Client: The target is a DUF6966 domain-containing protein from Micromonosporaceae, and the binder is a nanobody, numbered sequentially along its chain.

Target: MTRDGIRGGQQRVDVLLDRLTDAEERLHQLGDGHWANWLARDRARVAQGDAYGLEHLKQAFGGMGSINDAYPQDDGAIGATLADIHRLAAQLLADHQAADGPGVHRSPPR

Starting design: QVQLVESGGGLVQVGGSLRLSCVVSGSDFNIDRIGWYRQAPGKRREMVADIIGDDYTLYAGSVKGRFTISRDNAKKTSYLQMNNVKPEDTGVYYCRLLDGGSYWGQGTQVTVSS

Folding the sequences together gives this model.
Amino acid sequence: MTRDGIRGGQQRVDVLLDRLTDAEERLHQLGDGHWANWLARDRARVAQGDAYGLEHLKQAFGGMGSINDAYPQDDGAIGATLADIHRLAAQLLADHQAADGPGVHRSPPR
Amino acid sequence: QVQLVESGGGLVQVGGSLRLSCVVSGSDFNIDRIGWYRQAPGKRREMVADIIGDDYTLYAGSVKGRFTISRDNAKKTSYLQMNNVKPEDTGVYYCRLLDGGSYWGQGTQVTVSS
């Protein structure tokens, strides 16, 4: 619907929480308590403003054994919902935009 | 043109408190997101705290419960209250405005001494 009175960043938070609720319910219906509990814990953290919830949520995605390995993006509604969750979490962490800050030249530690 | 100026950094003892300020000019301060980032020596810049929209606050897990972000729209200022500081809080603190673009301040040094 329209974004009247709601800024883009806060709208993404609200959408993320809704998507997590939907995914959790669907994962329970599929009998996947492992991923459902993972998402539920991170949803609670995000609701409380704890950025670790977003960081931990992103850890569910990626390589072998990930949630998107179990439910690929083309795996119906659950796959699409999980892809949205991943994208929203990355946007809220501002991972892409954090790299664009003022130029501070130093080598990362090993 | 949008400018962000941080202030309030300095030397603080472990367990102490410090309040940082970020004054925004050249903007109506009607913003989607304003926040604080920090960069310790040898580490990449990381988010510390953000205000997203009107009232959603987001904190790094390492500072949640110790730091509080706030803003005063009339003064176009964001504050970071740092309580119970630890050596790992040492670094340069930057404020960031996300409002159609991404704008950064020049940074203010915080050094936590034992």

How does it sit?

Consultant: All structures and outcomes here are computed, not measured. CDR1 meets the target's first helix around Arg7, CDR2 runs from target Gly9 and Gln10 across to Val46 through Leu54, and CDR3 and the framework touch the stretch from target Gln97 to Pro102.

Client: Binder Thr57, in CDR2, only grazes target Gly49. How does Thr57Ile rank against the starting design?

Consultant: The mutant is predicted to bind more strongly and becomes the parent sequence. Ile57 still only grazes Gly49, but the pose shifts: binder Arg33 hydrogen-bonds to the target's Gly5 backbone, and binder Asp50 and Ile52 reach target His96. The benefit seems indirect.

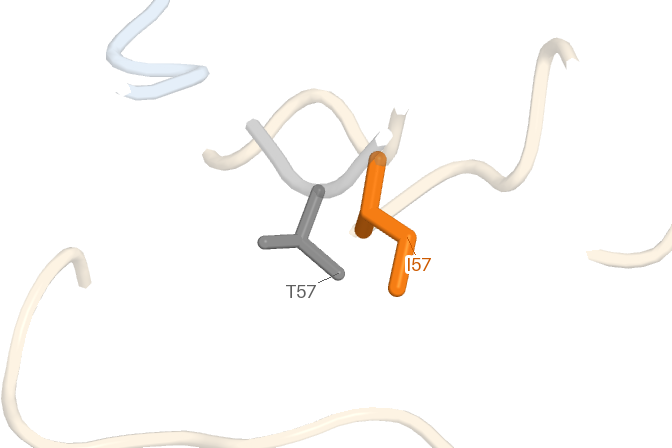
Thr57Ile has no target residue near enough to draw; close-ups show old side chains gray, new ones orange and target residues blue. These views use one predicted model apiece and draw its polar contacts as dashes; the text counts only contacts that most of the models share.

Client: Binder Asp54, in CDR2, forms a salt bridge with target Arg7 and a backbone hydrogen bond to target Gln10. Is Asp54Glu better, worse or a tie?

Consultant: A predicted tie, so Asp54 stays. Glutamate keeps the backbone bond but loses the salt bridge, suggesting that the charge pair contributes little.

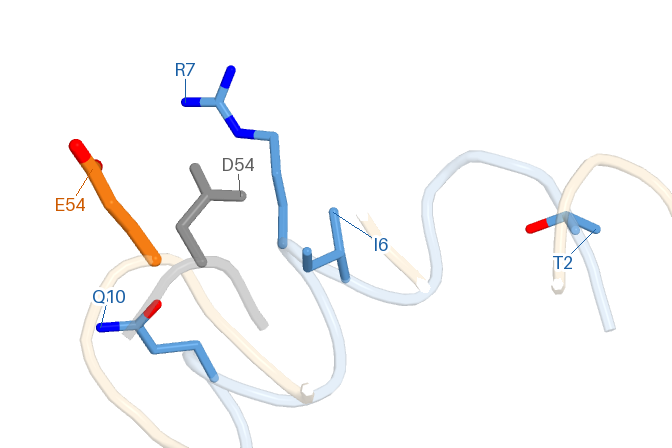
Asp54Glu is shown with target Ile6, Arg7 and Gln10.

Client: Binder Ile52, in CDR2, rests against target Gly9 and His96 and bonds backbone to backbone with target Gln10. Does Ile52Phe make it stickier?

Consultant: No, less sticky in the prediction. The ring additionally reaches target Val13 and Leu92, but the Gln10 bond disappears, as does binder Arg33's bond to target Gly5. Its bulk probably disturbs the close approach to this helix.

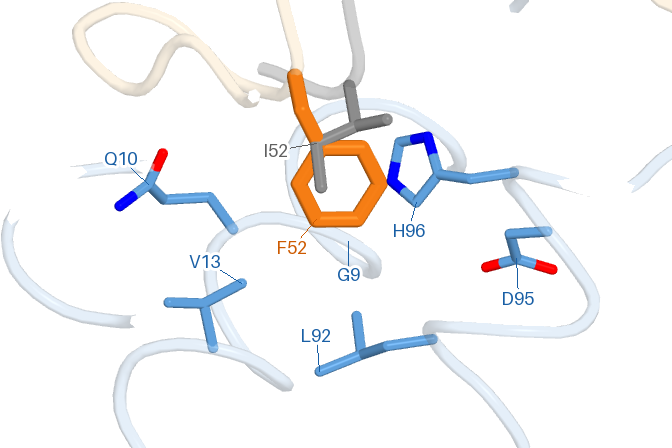
Ile52Phe is shown with target Gly9, Gln10, Val13, Leu92 and His96.

Client: Binder Tyr59, in CDR2, makes backbone hydrogen bonds with target Gly49 and Ala51. Is Tyr59Leu stronger or weaker?

Consultant: Neither; it is modelled about on par, and Tyr59 stays. The pose shifts and some bonds elsewhere change, but leucine keeps both of these, as one might expect of main-chain contacts.

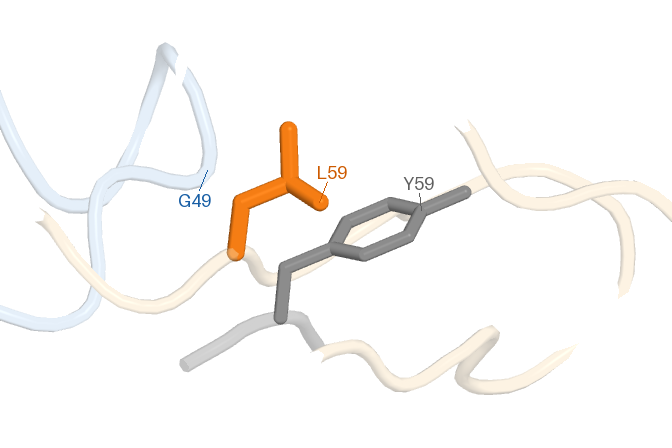
Tyr59Leu is shown with target Gly49.

Client: Binder Arg33, in CDR1, hydrogen-bonds to the target's Gly5 backbone. Is Arg33Tyr an improvement?

Consultant: No, a large predicted step backward, with no reliable placement on the target. Tyrosine's rigid, hydroxyl-tipped side chain may fit poorly here, but there are no contacts to confirm that.

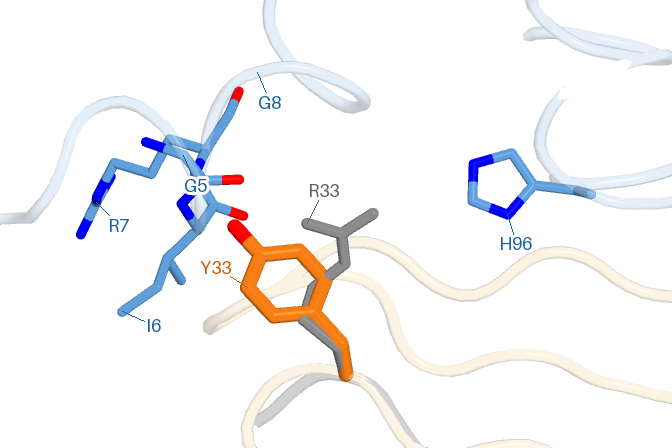
Arg33Tyr is shown with target Gly5, Ile6, Arg7 and His96.

Client: Binder Leu98, in CDR3, has no consistent contact with the target. Leu98Arg: good idea or bad?

Consultant: Good idea: predicted affinity rises, and this becomes the parent sequence. Arginine hydrogen-bonds to target His96 and the backbone of target Asp95. Its length and polar tip probably let it reach partners near the helix end that leucine cannot use.

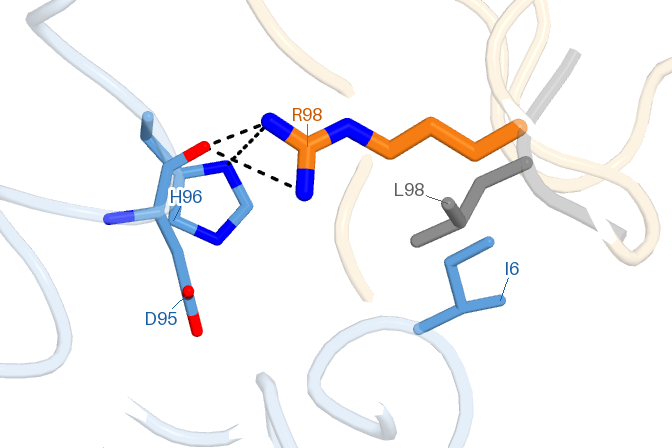
Leu98Arg is shown with target Ile6, Asp95 and His96.

Client: Arg98Val changes the residue making those two bonds. Which binds more strongly, mutant or parent sequence?

Consultant: The parent sequence, by prediction. Valine makes no lasting contact and the pose shifts. It is likely too short, and its side chain cannot hydrogen-bond.

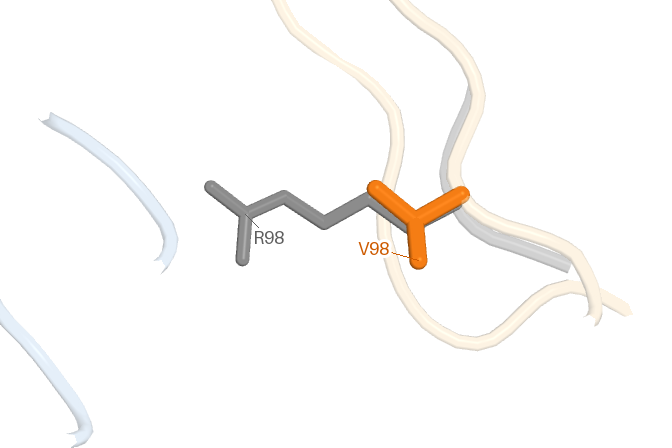
Arg98Val is shown with no target residue close enough to draw.

Client: Binder Leu58, in CDR2, nestles against target Gly49, Ala51, Leu54 and His96. Is Leu58Arg better, worse or a tie?

Consultant: Far worse in the prediction, with no convincing docked position. That patch is largely nonpolar and presumably accommodates a long, charged side chain badly.

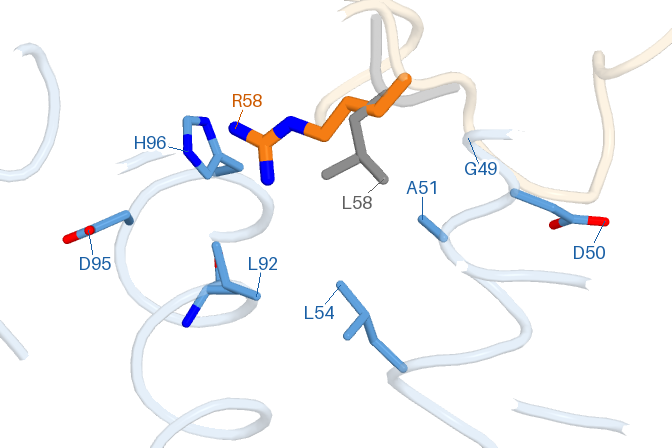
Leu58Arg is shown with target Gly49, Ala51, Leu54 and His96.

Client: Leu58Ile alters that same contact, together with Tyr103Ile in CDR3, where tyrosine brushes target Val104. Is the pair stickier?

Consultant: No, it is predicted to be much less sticky, and its placement is uncertain. Isoleucine branches closer to the backbone than leucine and might not fit at 58, but either edit could be responsible.

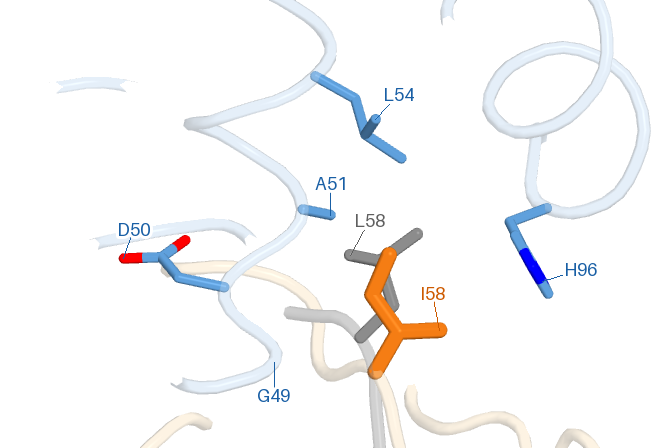
Leu58Ile is shown with target Gly49, Ala51, Leu54 and His96.

Client: Back to binder Arg98, which bonds to target Asp95 and His96. Is Arg98Thr stronger or weaker?

Consultant: Weaker, as modelled. Threonine holds no regular contact, and the shifted pose trades contacts elsewhere, losing binder Asp50's bond to target His96. Polarity without reach seems insufficient.

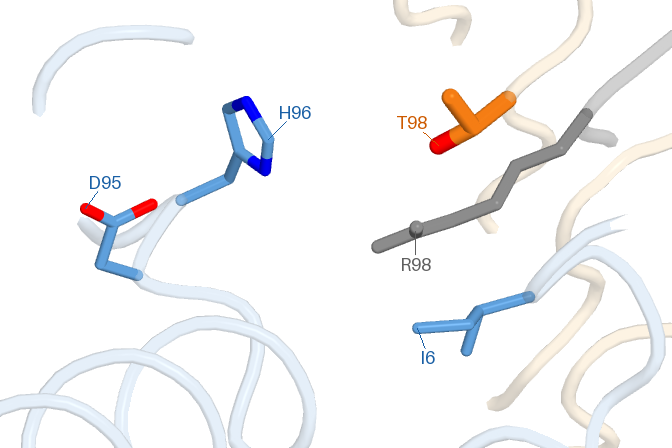
Arg98Thr is shown with target Ile6, Asp95 and His96.

Client: Is Arg98Lys, at the same site, an improvement on the parent sequence?

Consultant: No, a predicted step backward. Lysine keeps both hydrogen bonds, and the shifted pose even adds a salt bridge from binder Arg96 to target Asp100, so the contacts don't explain the loss. Arginine's broad, flat tip may matter beyond its charge.

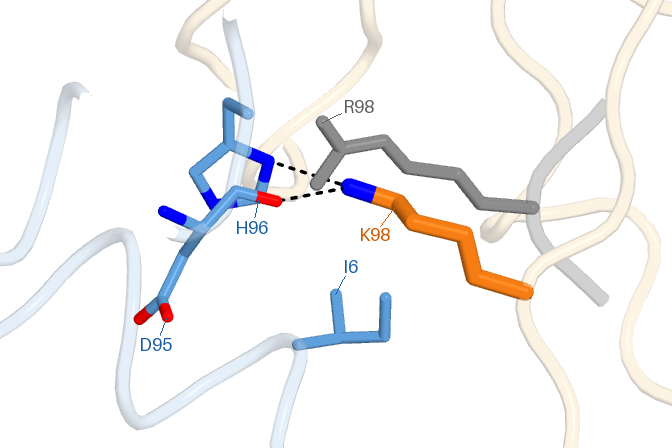
Arg98Lys is shown with target Ile6, Asp95 and His96.

Client: And Arg98Tyr, facing the same target residues: good idea or bad?

Consultant: Bad idea; predicted binding drops sharply, and no dependable pose emerges. A stiff ring probably cannot follow arginine's path. Arg98 stays.

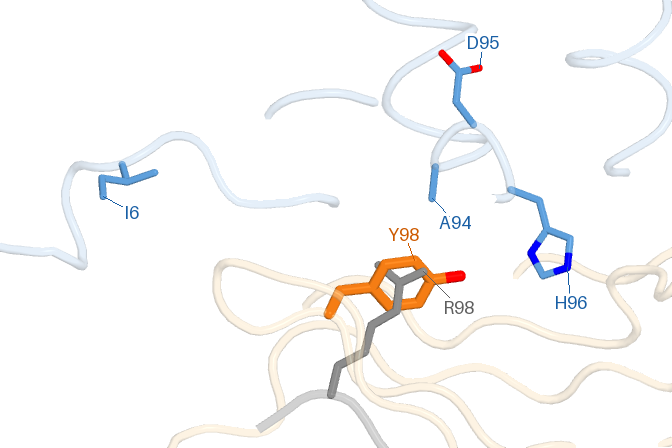
Arg98Tyr is shown with target Ile6, Ala94, Asp95 and His96.

Client: Binder Arg96, in CDR3, only skims target Asp95. How does Arg96Gln rank against the parent sequence?

Consultant: The parent sequence is predicted to bind far more strongly. Glutamine skims Asp95 too, but the pose moves, and the binder loses packing against target Ile6, Ala99 and Pro102. Arg96 may support the binder's shape or favor this acidic region; its direct contact doesn't explain so large a loss.

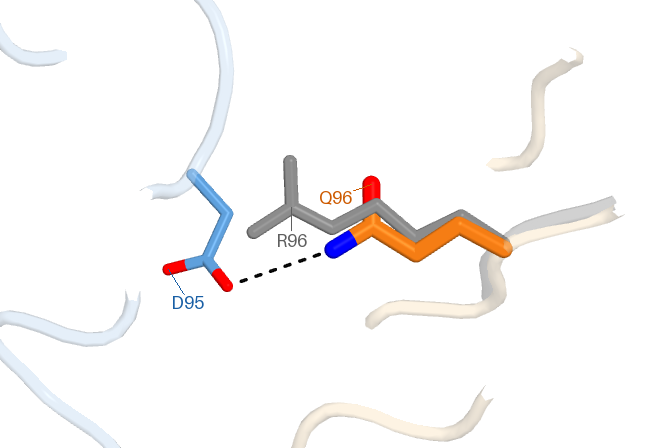
Arg96Gln is shown with target Asp95.

Client: Binder Gly53, in CDR2, lightly touches target Gln10. Is Gly53Leu better, worse or a tie?

Consultant: Much worse by prediction, with no trustworthy pose. There may be no room for leucine against the target's first helix, or the loop may need glycine's backbone flexibility.

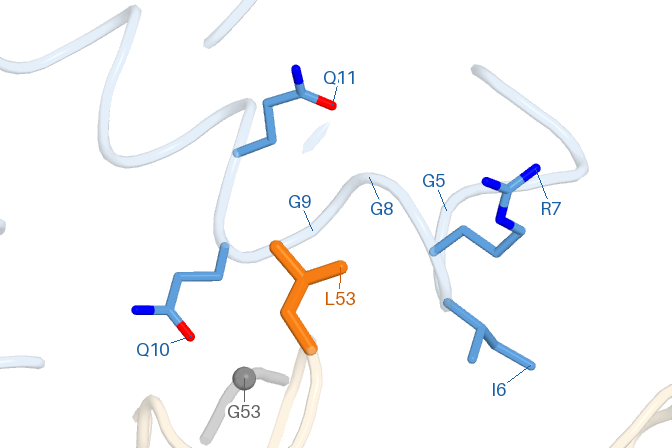
Gly53Leu is shown with target Gly5 through Gln11.

Client: Binder Arg33 now leans on target Ile6, while binder Ile52 contacts target Gly9, Gln10 and His96. Do Arg33Phe and Ile52Leu together make it stickier?

Consultant: Yes, stickier in the prediction, and both join the parent sequence. Phe33 lies against target Ile6 and Arg7, while Leu52 keeps isoleucine's contacts, including the backbone bond. The added ring packing is a plausible cause, but neither edit is tested alone. Tyrosine's earlier result at 33 could reflect its hydroxyl or its different binder neighbors at 52 and 98.

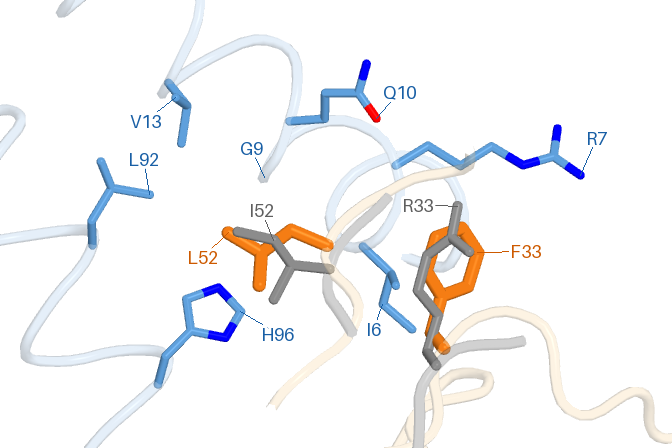
Arg33Phe and Ile52Leu are shown with target Ile6, Arg7, Gly9, Gln10 and His96.

Client: Binder Leu58 still sits on target Gly49, Ala51, Leu54 and His96, and binder Asp99, in CDR3, forms a salt bridge with target Arg3. Is Leu58Ile with Asp99Gly stronger or weaker?

Consultant: Far weaker, as computed, with no settled placement. Both mutants containing Leu58Ile fare badly, which casts suspicion on it, but removing the salt bridge could also be costly.

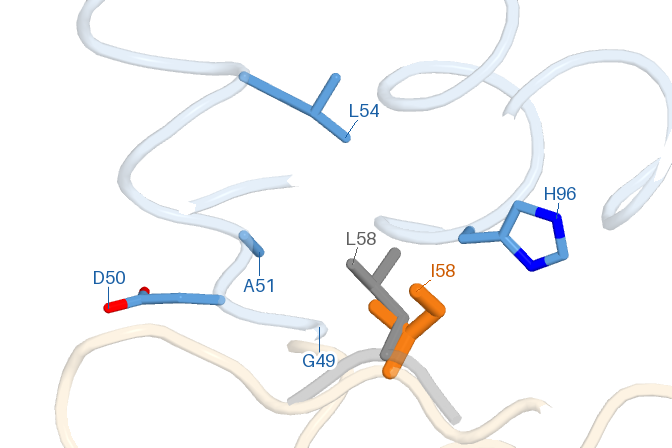
Leu58Ile is shown with target Gly49, Ala51, Leu54 and His96.

Client: Binder Leu52 touches target Gly9, Gln10 and His96, and binder Leu58 covers its patch around target Ala51. Is Leu52Gly with Leu58Asn an improvement?

Consultant: No, a major predicted step backward, leaving the pose in doubt. Both nonpolar side chains beside target His96 are lost, probably stripping away central packing, though their shares cannot be separated.

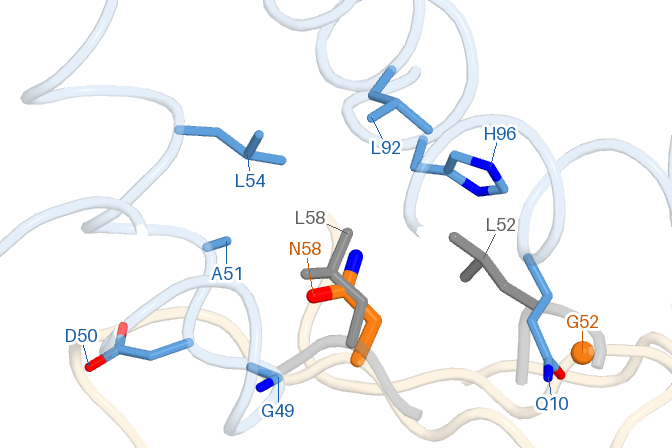
Leu52Gly and Leu58Asn are shown with target Gln10, Ala51, Leu54 and His96.

Client: Binder Asp54 has its backbone bond to target Gln10, and binder Ser102, in CDR3, has no stable contact. Asp54Glu with Ser102Ile: good idea or bad?

Consultant: Bad idea; predicted binding drops. Glu54 keeps the bond, and Ile102 merely brushes target Arg106. Asp54Glu alone is neutral in an earlier parent sequence, so a poorly buried isoleucine is the likelier cause, though that is unproven.

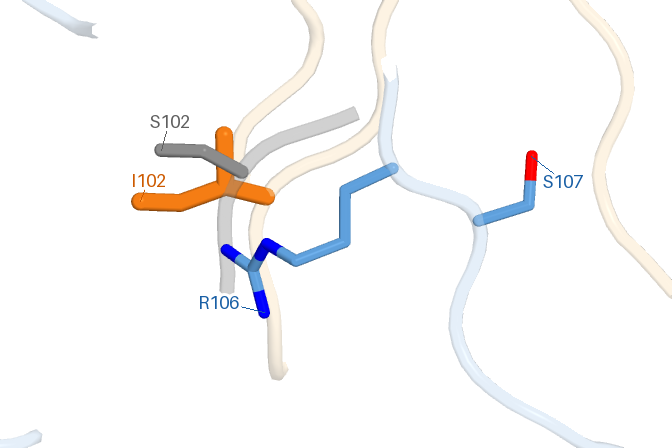
Ser102Ile is shown with target Arg106 and Ser107.

Client: Which design comes out best overall?

Consultant: The one carrying Arg33Phe, Ile52Leu, Thr57Ile and Leu98Arg. It is predicted to bind far better than the start, with a confidently modelled interface.

Final design: QVQLVESGGGLVQVGGSLRLSCVVSGSDFNIDFIGWYRQAPGKRREMVADILGDDYILYAGSVKGRFTISRDNAKKTSYLQMNNVKPEDTGVYYCRLRDGGSYWGQGTQVTVSS

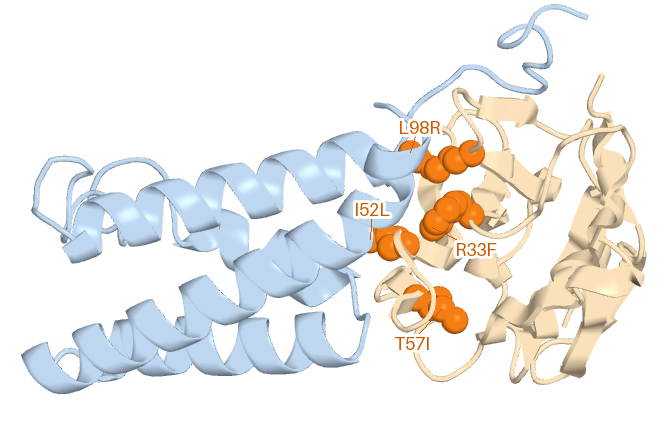
The whole final complex shows the target in pale blue, the binder in pale orange and side chains differing from the start as orange spheres.

Client: So what does this target want from a binder?

Consultant: The predictions favor medium-sized nonpolar side chains on either side of target His96: leucine or isoleucine at binder 52, and leucine at 58. Around them, CDR2 makes backbone hydrogen bonds to target Gln10, Gly49 and Ala51, with binder Tyr56 lying against target Val13 and Val46. Binder 54 and 59 each tolerate the single edit tried, while isoleucine at 57 seems to help indirectly.

They also favor Phe33 against target Ile6 and Arg7, at least alongside Leu52, and specifically arginine at 98, reaching the target's Asp95 backbone. Binder Gly53 and Arg96 are worth keeping despite their light contacts. Binder Asp99 pairs with target Arg3, though its value is not isolated.

They disfavor bulk at 52 or 53, tyrosine at 33, glutamine at 96 and every tested replacement for Arg98, even lysine. Above all, they favor leaving Leu58 alone: every mutant that changes it, singly or in a pair, fares far worse.